Designing a nanobody against ribosomal protein L11 methyltransferase

The target is the 50S ribosomal protein L11 methyltransferase of Gammaproteobacteria, and the sequence used here may cover just one domain. The site spans a group of helices, the neighbouring strands and nearby loops.

Target sequence: MIDFGCGSGILAIAALKLGAAKAIGVDIDPQAIQASRDNAERNGVSDRLELYLPKDQPDAMKADVVVANILAGPLRELAPLISVLPVEGGLLGLSGILASQAESVCDAYAELFTLDPVVEKEEWCRITGRKK

Starting nanobody sequence: EVQLVESGGGLVQPGGSLRLSCAASGRTSSTVIYGWFRQAPGKGRELVASIIPALGLPYYPDSVEGRFTISRDNAKRMVYLQMNSLRAEDTAVYYCAAVALEPGLLLEDYWGQGTQVTVSS

This is the structural model for those sequences.
């Protein structure tokens, strides 16, 4: 699992607690990386969590499940980087998107992914799909 | 904290279907991931489905992909596992699980008591 924009690392850590063998958190904020490291230690999973700033992440990094909860602008700008992270048939989950921005985000990922219908809740939406 | 209670297990013929239910109670809004696990006699527990509530994103290992479907009814606080095309190797005790965010940024796992599924001719 890769959590792109991991913040305090809670989702990646939860996946490890449920039994994921390994998780990777990526965040542009060095304080988020430190918080994720501290939280992983507090929860006893630091040996199965890798943390990177985007500039430091491995070139061949891939996972069965990739999630990104960042703003729609960065989701579109970073689509080439994020789109290569899932393995063939792997899952992508995007959140933190305003309903008005959903089409443009979907357009950025549609070539490499088979996308599910957009799910809205109030003013926010989520986009899911599988890597072709 | 979260309490989980499974139901819906039973005896089924190969090729048949069952739907397992998991009733969640307590502080379910803090749940980060739900999962279904199974454990056959003499074997370790293995994940067969998970779902991230915030994303509605399900995951399945290859052994059940295309045959099992996890879903949620948030209004009823239910998590379901639809099992189709059942095989003898699917015979196991099935457990519902949740990982929830507790005070102090601690993540705790919660488990149901299990429900037996037997696939036999």
């Amino acid at each position: 699992m890769i959590d792109f924009g991991c913040g305090s690392g809670i989702l990646a850590i939860a996946a490890l607690k449920l039994g994921a063998a390994k998780a990777i958190g990526v965040d542009i904020d060095p304080q988020a990386i430190q918080a994720s490291r501290d939280n992983a230690e507090r929860n006893g999973v630091s040996d199965r969590l890798e943390l990177y700033l985007p500039k430091d992440q491995p070139d061949a990094m891939k996972a069965d499940v990739v999630v990104a909860n960042i703003l729609a602008g960065p989701l579109r700008e970073l689509a080439p980087l994020i789109s290569v992270l899932p393995v063939e048939g792997g899952l992508l989950g995007l959140s933190g998107i305003l309903a008005s921005q959903a089409e443009s985000v979907c357009d950025a990922y549609a070539e490499l992914f088979t996308l599910d219908p957009v799910v809205e809740k109030e003013e926010w939406c989520r986009i899911t799909g599988r890597k072709k | 904290e979260v309490q989980l209670v499974e139901s819906g297990g039973g005896l089924v013929q190969p090729g048949g279907s069952l739907r397992l239910s998991c009733a969640a109670s307590g502080r379910t809004s803090s749940t980060v991931i739900y999962g279904w696990f199974r454990q056959a006699p003499g074997k370790g527990r293995e994940l067969v489905a998970s779902i991230i509530p915030a994303l509605g994103l399900p995951y399945y290992p290859d052994s059940v992909e295309g045959r099992f479907t996890i879903s949620r009814d948030n209004a009823k606080r239910m998590v379901y596992l639809q099992m189709n095309s059942l095989r003898a190797e699917d015979t196991a005790v099935y457990y519902c699980a949740a990982v929830a965010l507790e005070p102090g940024l601690l993540l705790e796992d919660y488990w149901g008591q299990g429900t037996q599924v037997t696939v036999s001719s």

All structures and outcomes here are computed predictions, untested by experiment. Residues are numbered sequentially along each chain, not by an antibody scheme. Each design is compared with the reference, the best design so far, which is initially the starting nanobody.

1. Is V32E, in CDR1, positive, negative or neutral for affinity? Prediction: Strongly negative, most likely. In the reference, binder Val32 rests against Leu11 and Ala14 on a target helix. With glutamate there, the nanobody cannot be placed on the target with confidence. A plausible reason is the cost of burying a charge against nonpolar side chains.

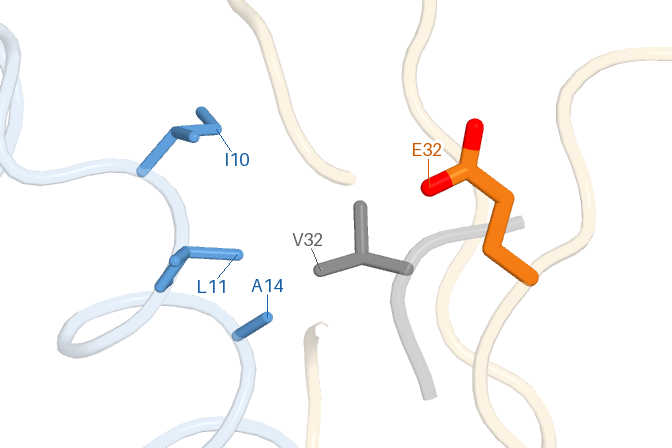
V32E is shown with the old side chain in gray, the new one in orange, and target Ile10, Leu11 and Ala14 in blue. Throughout, dashed lines are the polar contacts of just the one model drawn; the discussion ignores those that don't recur across predictions.

2. Is it true that Y34D with D109R would leave binding unaffected? Prediction: No, binding would drop sharply. Binder Tyr34 in CDR1 only grazes target Leu18, and binder Asp109 in CDR3 only grazes target Lys17, yet no reliable complex emerges once both are replaced. Arginine might repel the lysine, or the tyrosine might support the nanobody's own structure, but the effects cannot be separated.

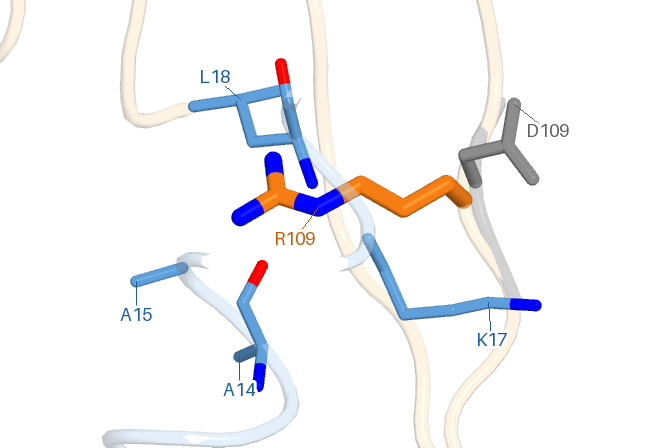
D109R is overlaid on the reference pose, near target Ala14, Ala15, Lys17 and Leu18.

3. Is Y59E, in CDR2, bad news for binding? Prediction: Yes, it is expected to be bad news. Binder Tyr59 lies against Val65 and Leu91 on the target's strands, while glutamate reaches only Val65. Binder Ile33 also loses target Leu11 and Ala15, despite some gains elsewhere. A charged side chain probably covers this hydrophobic patch less well than a ring.

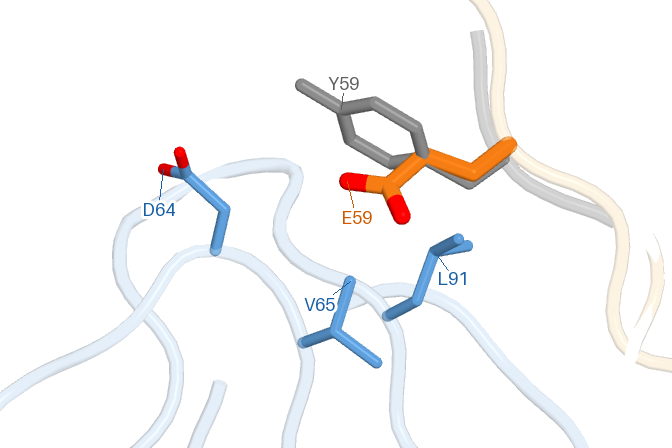
Y59E is shown with target Asp64, Val65 and Leu91.

4. Does L55F with L105D reduce affinity for the target? Prediction: No, affinity seems to increase. In CDR2, binder Leu55 touches target Val67 and Ser95. Phenylalanine keeps these and the backbone hydrogen bond to target Arg126, and adds target Leu11, Ala68, Asn69, Gly93 and Leu94, apparently filling a hollow. In CDR3, binder Asp105 retains the backbone hydrogen bond to target Asn43 and newly meets target Asn39. Neither substitution is tested alone, and both carry forward in the new reference.

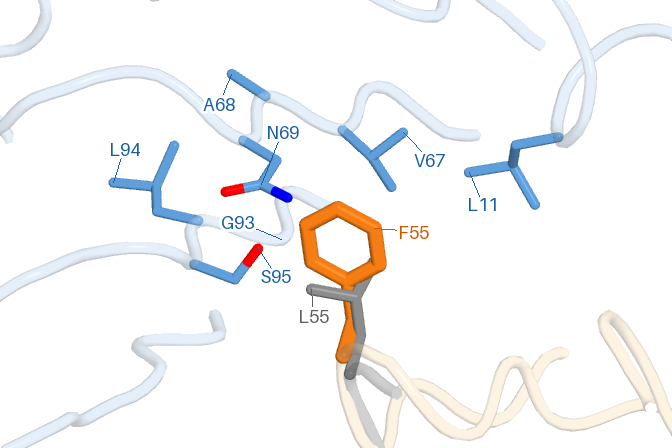
L55F is shown among target Leu11, Val67, Ala68, Asn69, Gly93, Leu94 and Ser95.

5. How does L106I rate for affinity: positive, negative or neutral? Prediction: Neutral, most likely. Leucine and isoleucine at this CDR3 position both lean on target Arg42, which suggests that the contact tolerates a change in branching. The reference keeps Leu106.

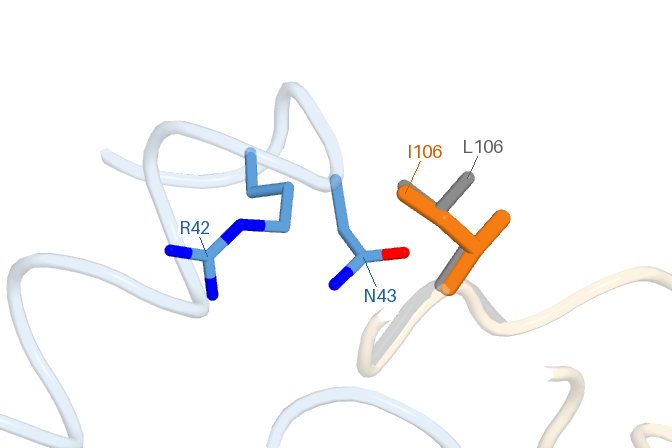
L106I is shown beside target Arg42 and Asn43.

6. Would F55M with L107F leave binding unchanged? Prediction: No, binding would fall a long way. Unlike Phe55, binder Met55 misses target Leu11, Ala68 and Asn69 and lacks the backbone hydrogen bond to target Arg126. Binder Phe107 keeps the leucine's contacts with target Ile10, Ile13 and Ala14 and adds packing against target Lys17 and Asn43. Poorer filling at position 55 may be responsible, though the bulk at 107 could also contribute.

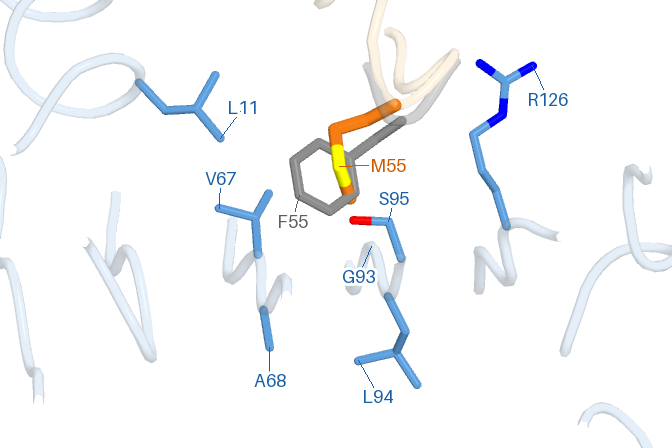
F55M is shown with target Leu11, Val67, Ala68, Gly93, Leu94, Ser95 and Arg126.

7. Is A54Y, in CDR2, bad news for the binder? Prediction: Yes, weaker binding is expected. Binder Ala54 hardly reaches target Ser95 and Arg126, whereas tyrosine lies against target Asn69 and Ser95 and hydrogen bonds to Asn69. However, binder Phe55 loses target Asn69, and binder Ile33 loses target Leu11 and Ala15. The new ring may gain its contacts at the expense of more useful ones.

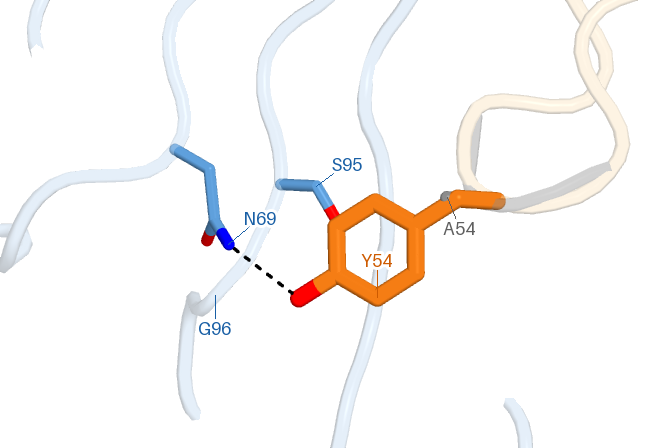
A54Y is shown near target Asn69, Ser95 and Gly96.

8. Does F55G lower the nanobody's affinity? Prediction: Yes, affinity seems to decrease greatly. Glycine preserves the backbone hydrogen bond to target Arg126 but gives up all the packing of binder Phe55. This single substitution suggests that the side chain matters a great deal, although the flexibility of glycine may add to the loss.

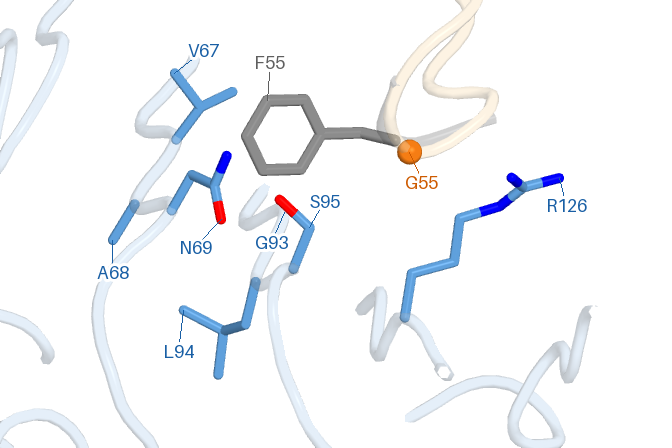
F55G is shown with target Val67, Ala68, Asn69, Gly93, Leu94, Ser95 and Arg126.

9. Is the effect of I33Y on affinity positive, negative or neutral? Prediction: Negative, most likely. Binder Ile33, in CDR1, fits against Leu11, Ala14, Ala15 and Leu18 along one face of a target helix. Tyrosine retains only Ala15 and Leu18. Its long, flat side chain probably matches this surface less closely than a compact, branched one.

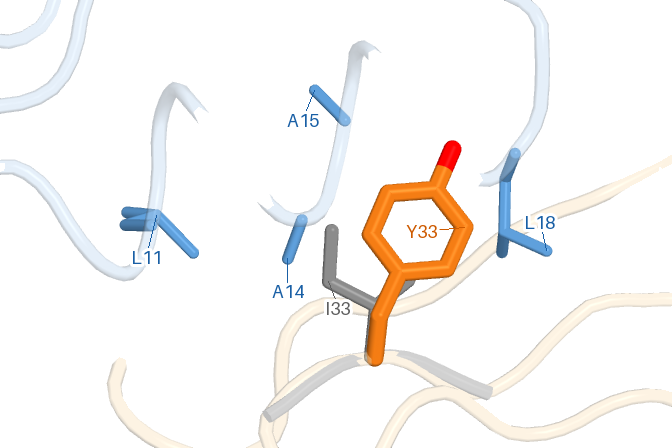
I33Y is shown against target Leu11, Ala14, Ala15 and Leu18.

10. Is it true that Y59F would leave binding unaffected? Prediction: Yes, essentially unaffected. In the current reference, binder Tyr59 contacts target Val65, and phenylalanine does the same. Taken with Y59E, this suggests that the ring is useful and the hydroxyl dispensable. Tyr59 stays in the reference.

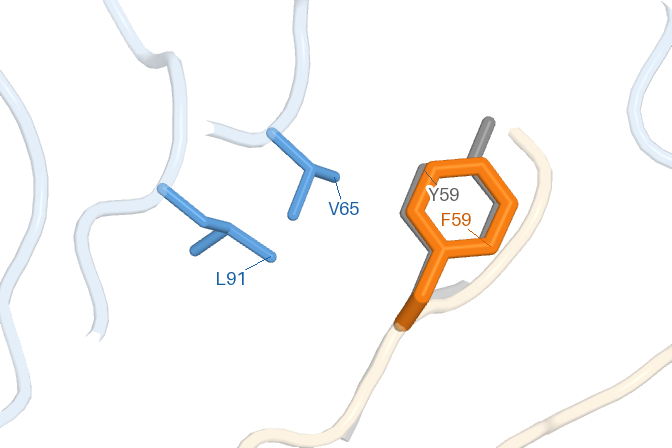
Y59F is shown beside target Val65 and Leu91.

11. Does Y34R with L107D spell trouble for binding? Prediction: Yes, serious trouble is expected. Binder Tyr34 only brushes target Leu18, but binder Leu107 nestles against target Ile10, Ile13 and Ala14, with a backbone hydrogen bond to target Asn43. The altered nanobody has no dependable bound arrangement. A charge in that nonpolar patch is a likely cause, though the loss of Tyr34 may matter too.

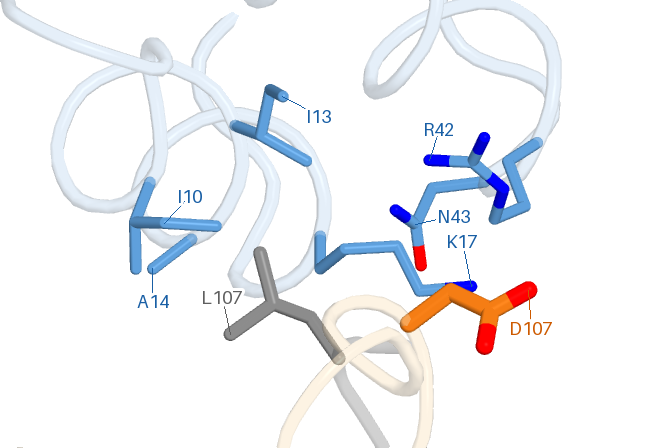
L107D is overlaid on the reference pose, among target Ile10, Ile13, Ala14, Lys17, Arg42 and Asn43.

12. Does I52L with L106Q reduce affinity? Prediction: Yes, affinity seems to decrease. Binder residue 52, in CDR2, still touches target Leu11, but binder Gln106 keeps little of the leucine's contact with target Arg42. Binder Asp105 and Leu107 also lose their backbone hydrogen bonds to target Asn43. This suggests a shift in CDR3, which cannot be assigned to either substitution alone.

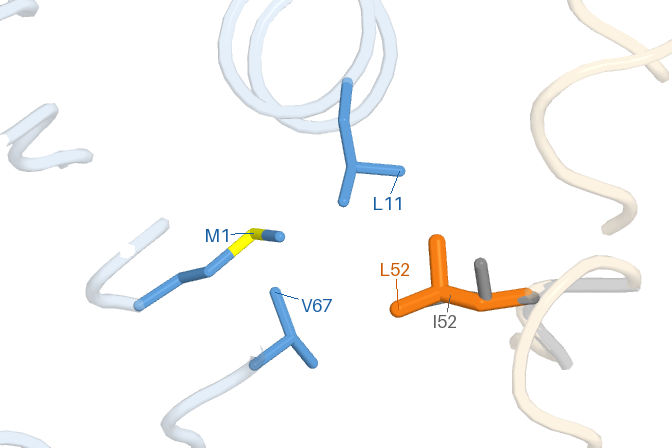
I52L is shown with target Met1, Leu11 and Val67.

13. How does L57F, in CDR2, rate for affinity: positive, negative or neutral? Prediction: Strongly negative, most likely. Binder Leu57 touches target Thr128, and phenylalanine spreads further, over target Val65, Val67, Leu91, Leu92 and Gly93. Meanwhile binder Phe55 loses target Leu11 and Ala68, and binder Ile33 loses target Leu11. The added ring may crowd Phe55 out of its best position, so a residue can touch more of the target while the design fares worse.

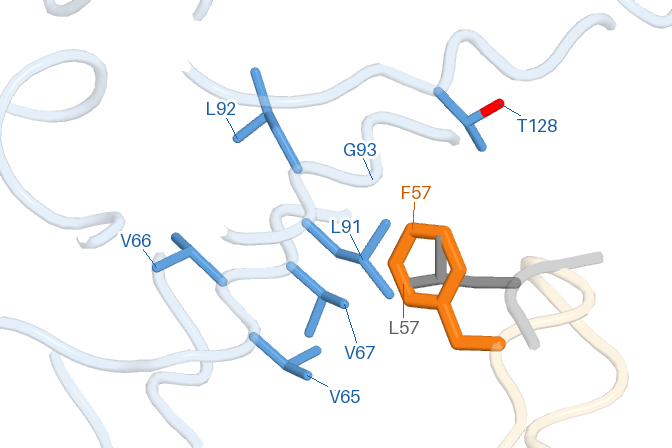
L57F is shown with target Val65, Val67, Leu91, Leu92, Gly93 and Thr128.

14. Would binding stay the same with I33T and L101F together? Prediction: No, it would drop steeply. In the reference, binder Ile33 covers target Leu11, Ala14, Ala15 and Leu18, while binder Leu101 in CDR3 meets target Ile10. The new design cannot be positioned reliably. Threonine may be too small and polar for that helix face, or phenylalanine too bulky for its place, or both.

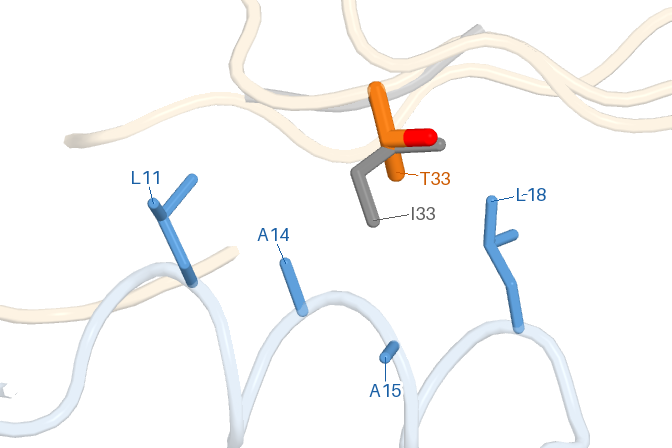
I33T is shown near target Leu11, Ala14, Ala15 and Leu18.

15. Is L106D with L107G bad news for binding? Prediction: Yes, binding is expected to weaken. Binder Asp106 stays against target Arg42 and adds a salt bridge to it. Binder Gly107 keeps the backbone hydrogen bond to target Asn43 but loses the leucine's hold on target Ile10, Ile13 and Ala14. Binder Val32, Leu101 and Pro103 pick up contacts on that patch, yet these and the salt bridge apparently fall short of replacing the leucines.

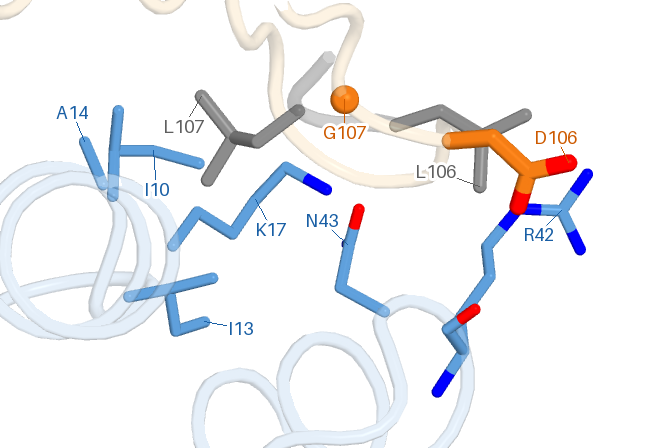
L106D and L107G are shown with target Ile10, Ile13, Ala14, Lys17, Arg42 and Asn43.

16. Does I52V lower affinity for the target? Prediction: Yes, affinity seems to decrease. Both side chains touch target Leu11, and binder Leu107 even gains a backbone hydrogen bond to target Lys17, so the contacts do not explain the result. Valine, shorter by a carbon, may simply fit less snugly.

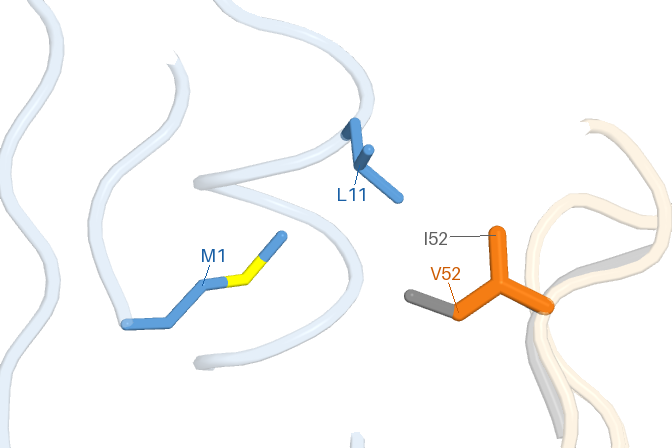
I52V is shown beside target Met1 and Leu11.

17. Is F55H positive, negative or neutral for affinity? Prediction: Strongly negative, most likely. Of the broad surface covered by binder Phe55, histidine retains only target Val67, along with the backbone hydrogen bond to target Arg126. Being aromatic appears insufficient, since this smaller, more polar ring probably suits the largely nonpolar hollow poorly.

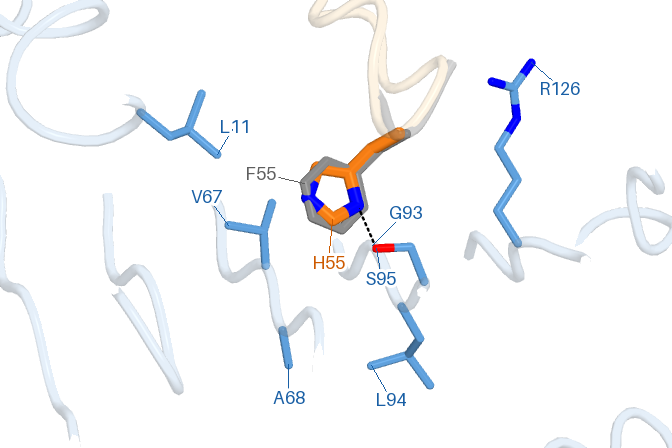
F55H is shown with target Leu11, Val67, Ala68, Gly93, Leu94, Ser95 and Arg126.

18. Is it true that D109V would leave binding unaffected? Prediction: No, binding would rise. Binder Asp109 makes no consistent contact with the target, whereas valine settles against target Lys17. Binder Val99 gives up that lysine, and binder Leu57 gains target Leu92. Lysine has a long hydrocarbon stem beneath its charge, which may be what suits valine here. The substitution is carried forward.

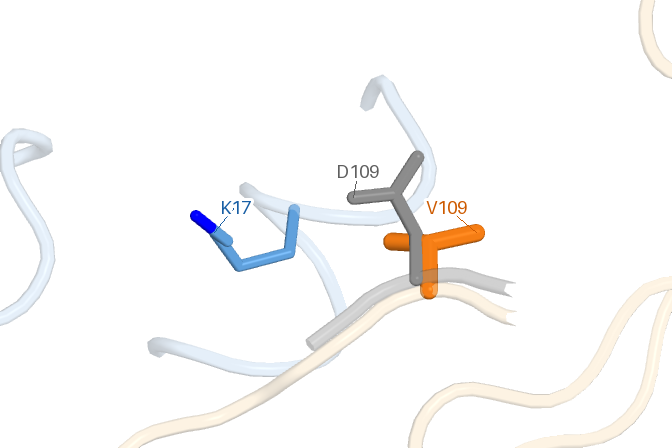
D109V is shown next to target Lys17.

The best design overall carries L55F, L105D and D109V. It is predicted to bind far better than the starting nanobody, and its interface is modelled with confidence.

Final sequence: EVQLVESGGGLVQPGGSLRLSCAASGRTSSTVIYGWFRQAPGKGRELVASIIPAFGLPYYPDSVEGRFTISRDNAKRMVYLQMNSLRAEDTAVYYCAAVALEPGDLLEVYWGQGTQVTVSS

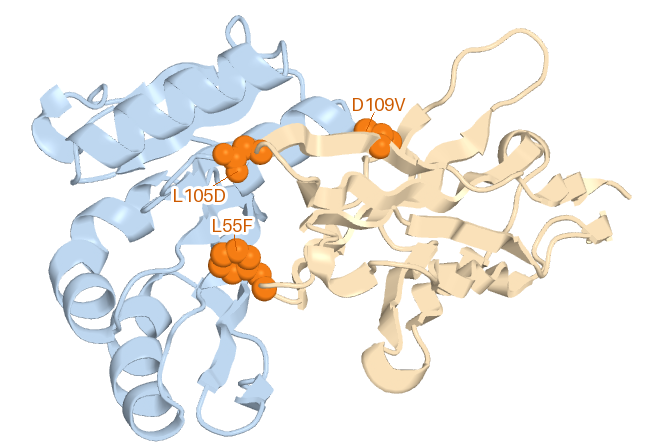
The whole final complex is shown with the target in pale blue, the binder in pale orange and the side chains that differ from the start as orange spheres.

The predictions favor a largely hydrophobic binder surface with closely matched side-chain sizes. In CDR2, they favor phenylalanine at 55, spanning target Leu11, Val67 to Asn69 and Gly93 to Ser95. Around it, they prefer isoleucine at 52, a small alanine at 54, leucine at 57, and either tyrosine or phenylalanine at 59.

On the target's helices, the predictions favor aliphatic side chains at binder positions 32, 33 and 107, valine at 109 against target Lys17, and leucine or isoleucine at 106 against target Arg42. Binder Asp105 belongs to the best design, though its own contribution is unknown. The final model also has backbone hydrogen bonds from binder Asp105 and Leu107 to target Asn43 and from binder Pro53 to target Arg126. Binder Phe37, Val99 and Leu101 add packing, and binder Glu65 forms a salt bridge with target Arg130, but none of these four is varied alone.

The predictions disfavor glutamate at binder positions 32 and 59, glycine or histidine at 55, valine at 52, and bulky rings at 33, 54 and 57. Replacing binder Tyr34 or Leu107 also looks risky, although that evidence comes only from paired substitutions.